# Designing a minibinder for DNA polymerase III subunit epsilon

Target, DNA polymerase III subunit epsilon: MTEIKTLVFDTETNGKRPKGRNVPLTSEPGLVQLAAILYLGRRPVGHMSCFMPPLGAQGDRRPIPDPALAPNGLTEKDYEFFRKSGITEETVDAAGLPFKVGVAMFNNFVKVADRIVAHNIAFDDPIVRAAYSRIACPQQELWETPKFCTMKTLEPVLKLPGKYGYKFPTLDESYRALVDPMGFEGAHDAMVDVEACAAVLWAIEDKGHDLWQLPENWPKGE

Starting binder: MKDKDPRNSFRFERSYSESLKLLRDFLKLLKEVNSDYEVIRKKGKDGDPESWDIEVRRKKKEDKK

The predicted pose of the binder on its target:
């Protein structure tokens, strides 16, 4: 039997996604960083970490952060987030590869993967699809390859209290709950976050094996 | 404060059957833009011959002369 090939990835952008249902791809933020690890079984066999100057829907270079993605204006908290995360004009000017190179190389990893995983893939997937559209990258494999979301899977498992029921767990909360209660070092480094997401995925599969066999007795909080 | 240069990094494990194809596809993409970028090929982490580790960074304008 052939081992499964899993692509775990994370994106960074120049602004927030618009709120609402059926958000058009033309309104998605520009992709600034892609980080991905390809696993054969659970063994890492390749990776990419790539910064890019973000493109808008018209193929134009967009600023970081992009005021057009903040209809109520950019706040001090917004600027602090970008500065602390290193998702900045300075980073992109120093290190950025052409947008087409980063996105096309990500698609080369997608083409060899059996599944694609992220923590909150409902966030990352439209950003990546918009990026593909902006360079006319073929989307067939991106559309067809099965996707898995660690965040959505863990919401009913972790049952963390939220305003109107359970909140979506963060990657840190998920990792502390399933992998190591002390967390992981280097959070907010994109490659470190991808590795943490993969560890969470492995922990879900180990416990999910038991869940599929014992759905009424799932040990909540183990 | 850390002294950290942001970098583009790519790694392909030699024992994986698709690694050579992934590497070749990557180098083809870079060839279209190579004049603006430095490509630094390393033998692998800690001298490990089991992988290709590629770093890519933009050439500084003043260093081009």

All structures and outcomes here are computed predictions, plausible but not confirmed by measurement.

## Mutant 1: P6L + F10R + E13K

Binder Pro6 touches target Thr91 and Ala95, binder Phe10 lies against target Met48, Cys50, Leu97 and Met105, and binder Glu13 forms a salt bridge with target Arg43. Is P6L + F10R + E13K predicted to be a stronger or weaker binder than the starting sequence?

Result: Far weaker, so the start remains the parent sequence. No reliable bound arrangement emerges. Probably F10R puts charge into a hydrophobic patch and E13K repels target Arg43, though their effects cannot be separated.

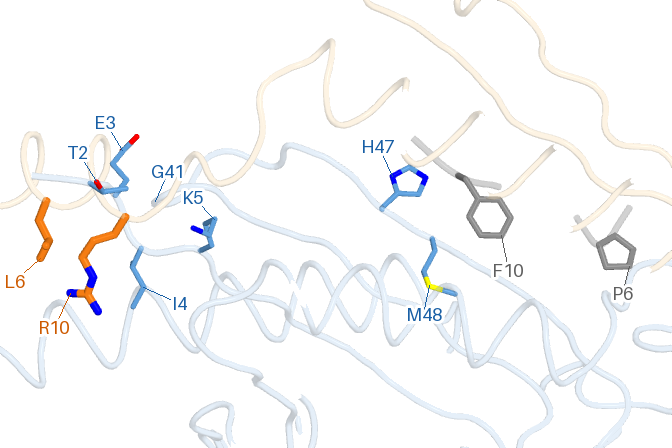
F10R and P6L overlaid on the parent's pose, with old side chains gray, new ones orange and target residues, including His47 and Met48, blue. In every panel, a dashed line is a polar contact in that particular model; only those that persist from model to model count as bonds in the text.

## Mutant 2: N8W + Y16M

Binder Asn8 hydrogen-bonds to the target backbone at Phe51 and Ala95, while binder Tyr16 contacts target Lys5, Leu38 and Val45. What verdict would you give N8W + Y16M?

Result: Unfavourable; predicted binding goes down. The tryptophan keeps the bond to target Ala95 but loses the one to Phe51, and the methionine trades target Leu38 for Leu40. Extra bulk may be a poor substitute for asparagine's hydrogen bonding.

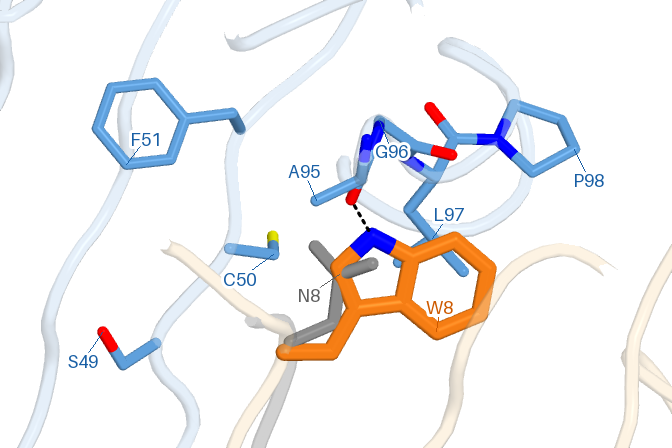
N8W beside target Cys50, Phe51, Ala95 and Leu97.

## Mutant 3: P6A + R7I + R11Y

Binder Pro6 meets target Thr91 and Ala95, binder Arg7 grazes target Ser49 and Phe51, and binder Arg11 pairs backbones with target His47. Is P6A + R7I + R11Y a predicted upgrade or downgrade?

Result: Neither; a sideways move, not carried forward. The alanine touches target Phe51 and Thr91, and the tyrosine adds target Val45 and Gly46. The backbone pairing survives, which may explain the tolerance.

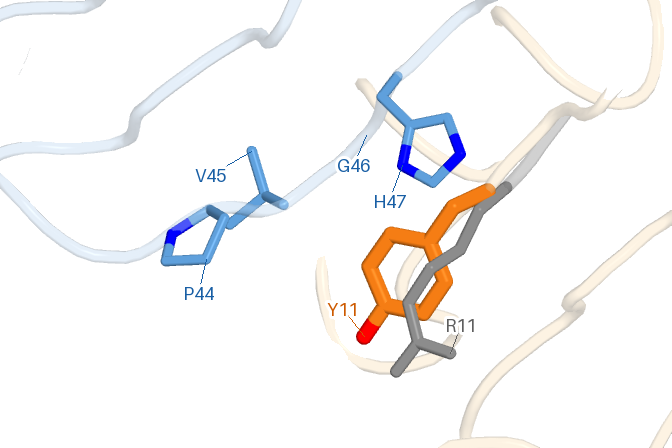
R11Y beside target Val45, Gly46 and His47.

## Mutant 4: N8K + F10Q

Binder Asn8 and Phe10 both rest against target Cys50 and Leu97. Where does N8K + F10Q land relative to the parent sequence?

Result: Far below it in predicted binding, with no dependable placement on the target. Lysine likely cannot reproduce asparagine's hydrogen bonds, and glutamine is polar for this greasy surface. Either or both could be responsible.

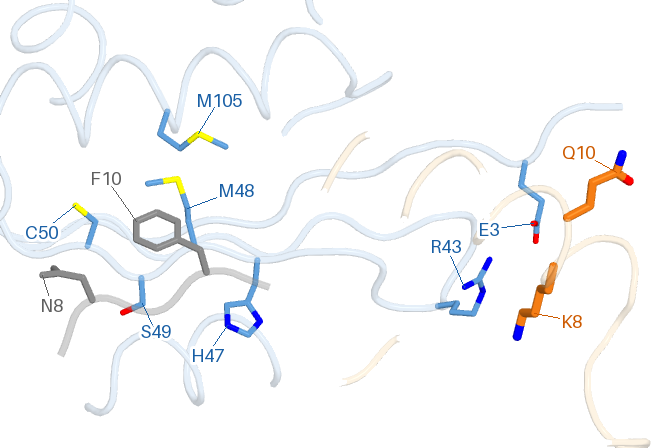
N8K and F10Q overlaid on the parent's pose, with target Met48, Cys50 and Met105.

## Mutant 5: S9T + Y16K + E18R

Binder Ser9 pairs backbones with target Ser49, binder Tyr16 covers target Lys5, Leu38 and Val45, and binder Glu18 touches target Val112. Suppose S9T + Y16K + E18R were present. Would the binder be poorer?

Result: Yes, it is predicted to be poorer. Threonine preserves the pairing, but the new lysine sits near target Arg43 and the new arginine near target Lys5. Repulsion between positive charges is a plausible cause.

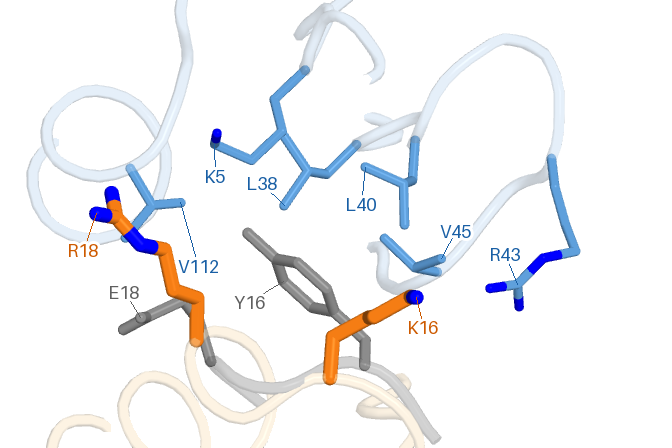
Y16K and E18R with target Lys5, Leu40, Arg43 and Val112.

## Mutant 6: Y16I + E18D + F26I

Binder Phe26, in the helix, leans on target Met105, while binder Tyr16 and Glu18 contact the target around Val45 and Val112. Is Y16I + E18D + F26I expected to be a stronger or weaker binder?

Result: Much weaker. Binder Ile16 retains only target Val45, the aspartate stays on target Val112, and binder Ile26 adds target Phe109. Binder Phe12 and Leu22 both lose target Met105, suggesting disturbed hydrophobic packing.

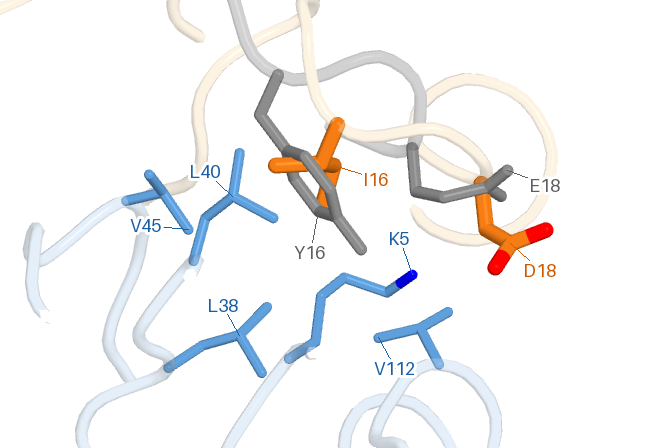
Y16I and E18D with target Lys5, Val45 and Val112.

## Mutant 7: R11A + V33A

Binder Arg11 lies along target His47, and binder Val33, in the helix, touches target Pro98. What is your verdict on R11A + V33A?

Result: Favourable; predicted binding goes up, and this becomes the parent sequence. Binder Ala11 keeps the backbone bond, Ala33 only skims the target, and binder Pro6 gains target Phe51. Shedding a positive charge may help, but the contacts offer no clear explanation.

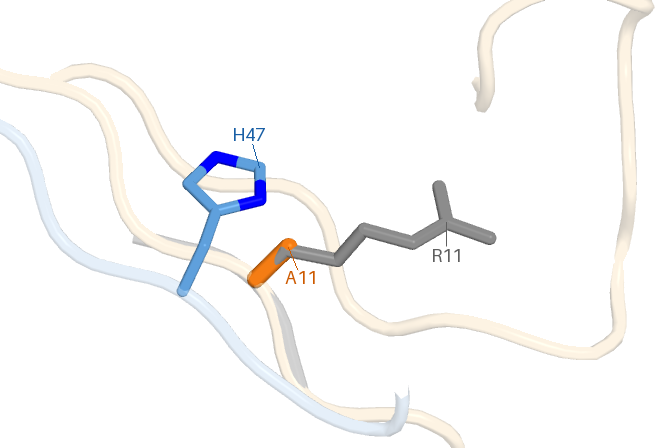
R11A beside target His47.

## Mutant 8: F12W + L22N + L29V

Binder Phe12, Leu22 and Leu29 surround target Met105, and the first two also reach target Phe109. Is F12W + L22N + L29V an upgrade or a downgrade?

Result: A large predicted downgrade, with no trustworthy bound structure. Enlarging one side chain, making another polar and shortening a third probably spoils the fit against the target helix.

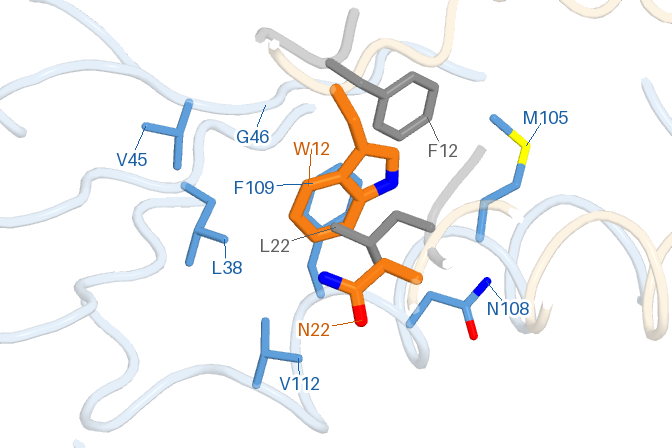
F12W and L22N with target Met105, Asn108 and Phe109.

## Mutant 9: D5K + P6V

In the binder's opening loop, Asp5 has no lasting contact, while Pro6 touches target Phe51 and Thr91. Where does D5K + P6V land relative to the parent sequence?

Result: Below it in predicted binding. The lysine stays free and the valine adds target Ala95. Farther away, binder Phe10 loses target Met105 and binder Phe12 loses target Phe109. Replacing rigid proline may shift how this parent sits.

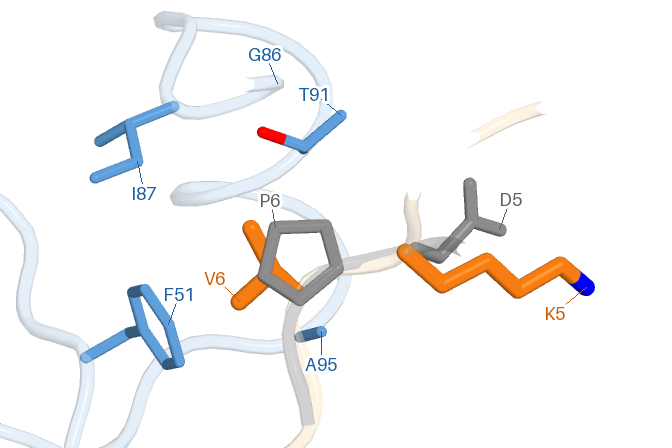
P6V and D5K with target Phe51, Thr91 and Ala95.

## Mutant 10: P6V + E18D

Binder Pro6 rests on target Phe51 and Thr91, and binder Glu18 on target Val112. Would P6V + E18D make a poorer binder?

Result: Yes, according to the prediction. The valine keeps proline's partners and the aspartate forms a salt bridge with target Lys5. However, binder Phe10 loses target Met105 and binder Tyr16 leaves target Lys5 and Leu38, losses that may outweigh the gains.

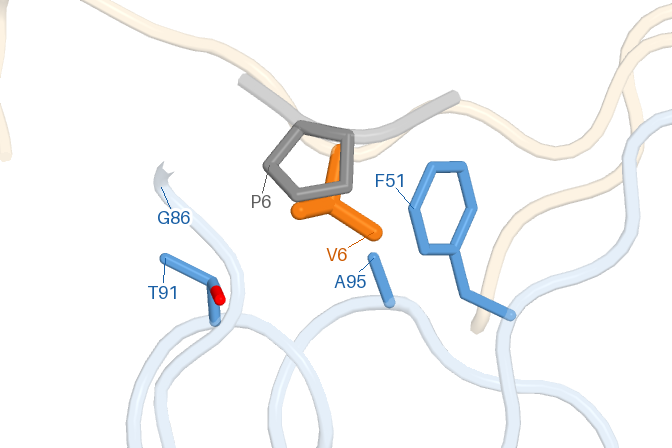
P6V beside target Phe51 and Thr91.

## Mutant 11: R7K + E18D

Binder Arg7 brushes target Ser49 and Phe51, and binder Glu18 meets target Val112. Is R7K + E18D predicted to be stronger or weaker?

Result: Neither, about on par, and the parent sequence stays. The lysine remains peripheral, and the salt bridge to target Lys5 reappears without evident benefit. This hints that P6V was the costlier swap in mutant 10.

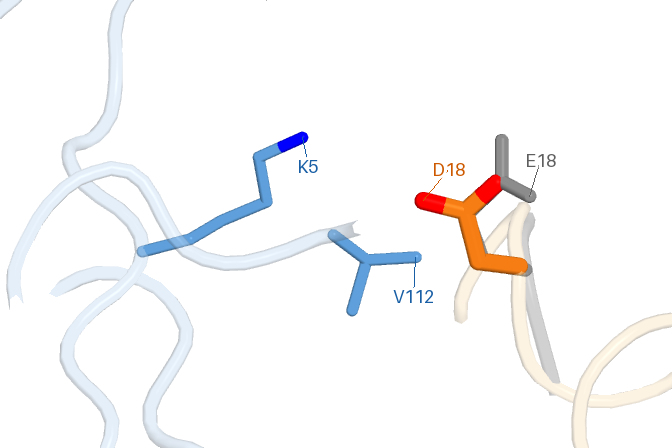
E18D with target Lys5 and Val112.

## Mutant 12: E13D + F26L + W52I

Binder Glu13 engages target Arg43 and the Val45 backbone, binder Phe26 touches target Met105, and binder Trp52 has no consistent target partner. What verdict would you give E13D + F26L + W52I?

Result: Favourable; computed binding rises, making this the parent sequence. Each swapped position keeps its role. Binder Ser19 gains a hydrogen bond to target Val45, and binder Tyr16 and Leu22 gain target Leu40 and Val112 respectively, although binder Phe10 and Phe12 lose some packing. Shorter side chains may let the helix settle closer, but no single swap can be credited.

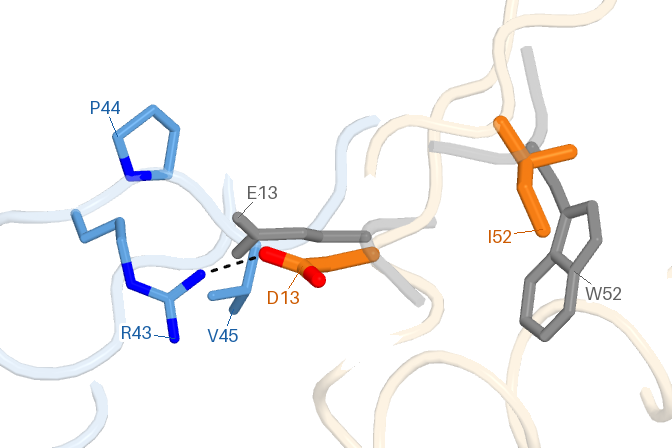
E13D and W52I with target Arg43, Pro44 and Val45.

## Mutant 13: F12Y + Y16L

Binder Phe12 now contacts target Met105, and binder Tyr16 target Leu40 and Val45. Is F12Y + Y16L an upgrade or a downgrade?

Result: A predicted downgrade. The new tyrosine makes only glancing contact, and the leucine keeps just target Val45. The added hydroxyl may be unwelcome near the target's nonpolar Met105 and Phe109.

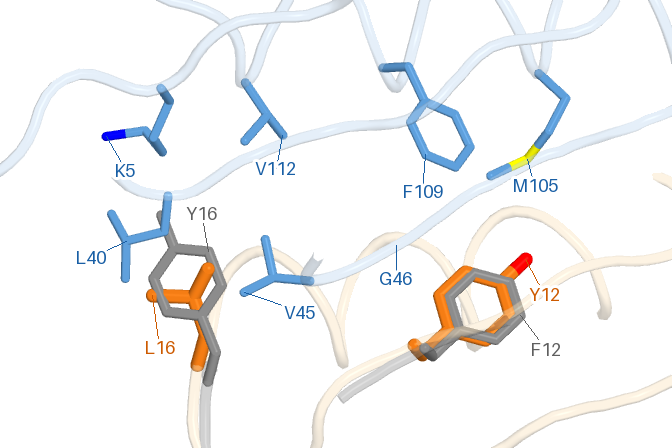
Y16L and F12Y with target Leu40, Val45, Met105 and Phe109.

## Mutant 14: D3N + P6V + Y16N

Binder Asp3 has no stable contact, binder Pro6 meets target Phe51 and Thr91, and binder Tyr16 covers target Leu40 and Val45. Where does D3N + P6V + Y16N land?

Result: On par in predicted binding, and not adopted. Binder Asn3 grazes target Arg83, the valine adds target Ala95, and binder Asn16 scarcely reaches target Leu40. The tyrosine ring seems dispensable in this parent, unless the other swaps compensate.

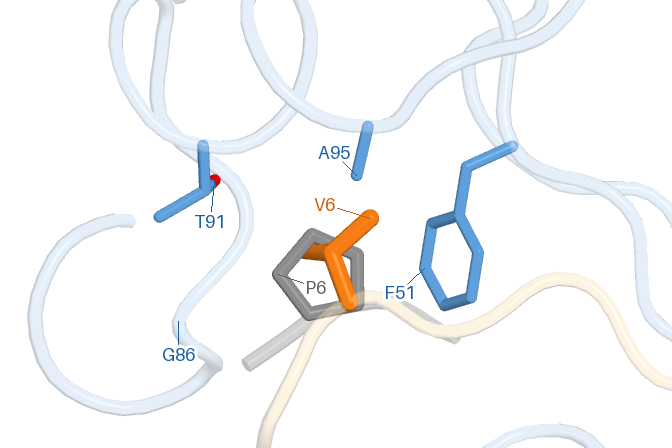
P6V with target Phe51, Thr91 and Ala95.

## Mutant 15: D5K + D25Q + D63E

Binder Asp25 touches target Asn108, while binder loop residues Asp5 and Asp63 lack steady partners. Would D5K + D25Q + D63E make a poorer binder?

Result: No, it is modelled as about equally good, and the parent sequence stays. Glutamine keeps the same contact and both loop positions remain free, which probably explains the tolerance.

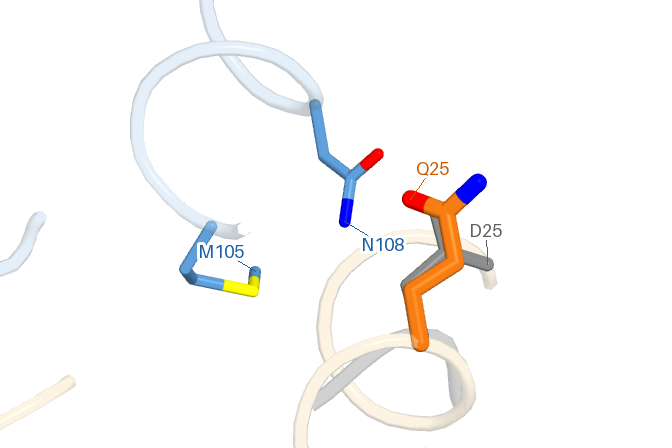
D25Q beside target Met105 and Asn108.

## Mutant 16: P6V + R7K

Binder Pro6 sits on target Phe51 and Thr91, and binder Arg7 skims target Ser49 and Phe51. Is P6V + R7K predicted to be stronger or weaker?

Result: Neither, so it is not kept. The valine adds target Ala95 and the lysine stays marginal. Any need for proline here apparently depends on the surrounding sequence.

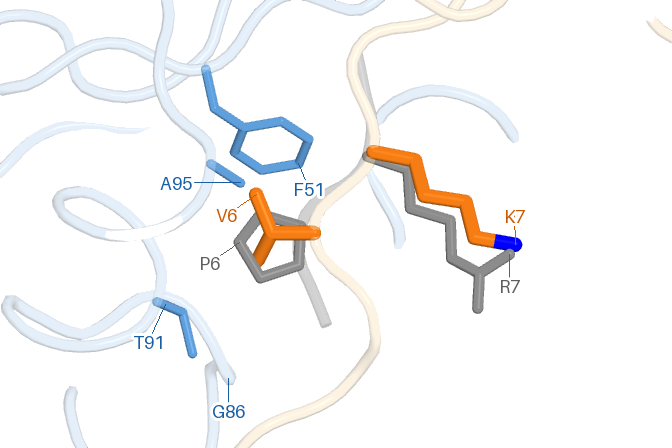
P6V and R7K with target Phe51, Thr91 and Ala95.

## What this target wants

The best predicted design carries R11A + E13D + F26L + V33A + W52I: MKDKDPRNSFAFDRSYSESLKLLRDLLKLLKEANSDYEVIRKKGKDGDPESIDIEVRRKKKEDKK

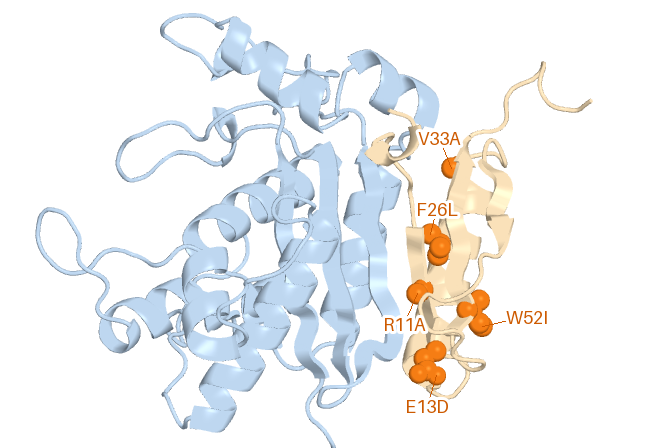
The final complex, with the target pale blue, the binder pale orange and changed side chains as orange spheres.

The predictions favour a binder strand whose positions 9, 11 and 13 pair with the backbone of target Ser49, His47 and Val45. Alanine suffices at 11, while an acidic residue at 13 complements target Arg43. Just before the strand, binder Asn8 supplies hydrogen bonds to the target backbone.

They also favour hydrophobic side chains over target Met48, Leu97 and Met105: phenylalanine at binder positions 10 and 12, and leucine at 22, 26 and 29. Binder position 7 is tolerant, and 6 and 16 appear to depend on context.

Avoid polar replacements at binder positions 10, 12 and 22, bulky ones at 8, and positive charges at 13, 16 and 18, near target Arg43 and Lys5. Because every mutant combines swaps, these preferences remain inferences.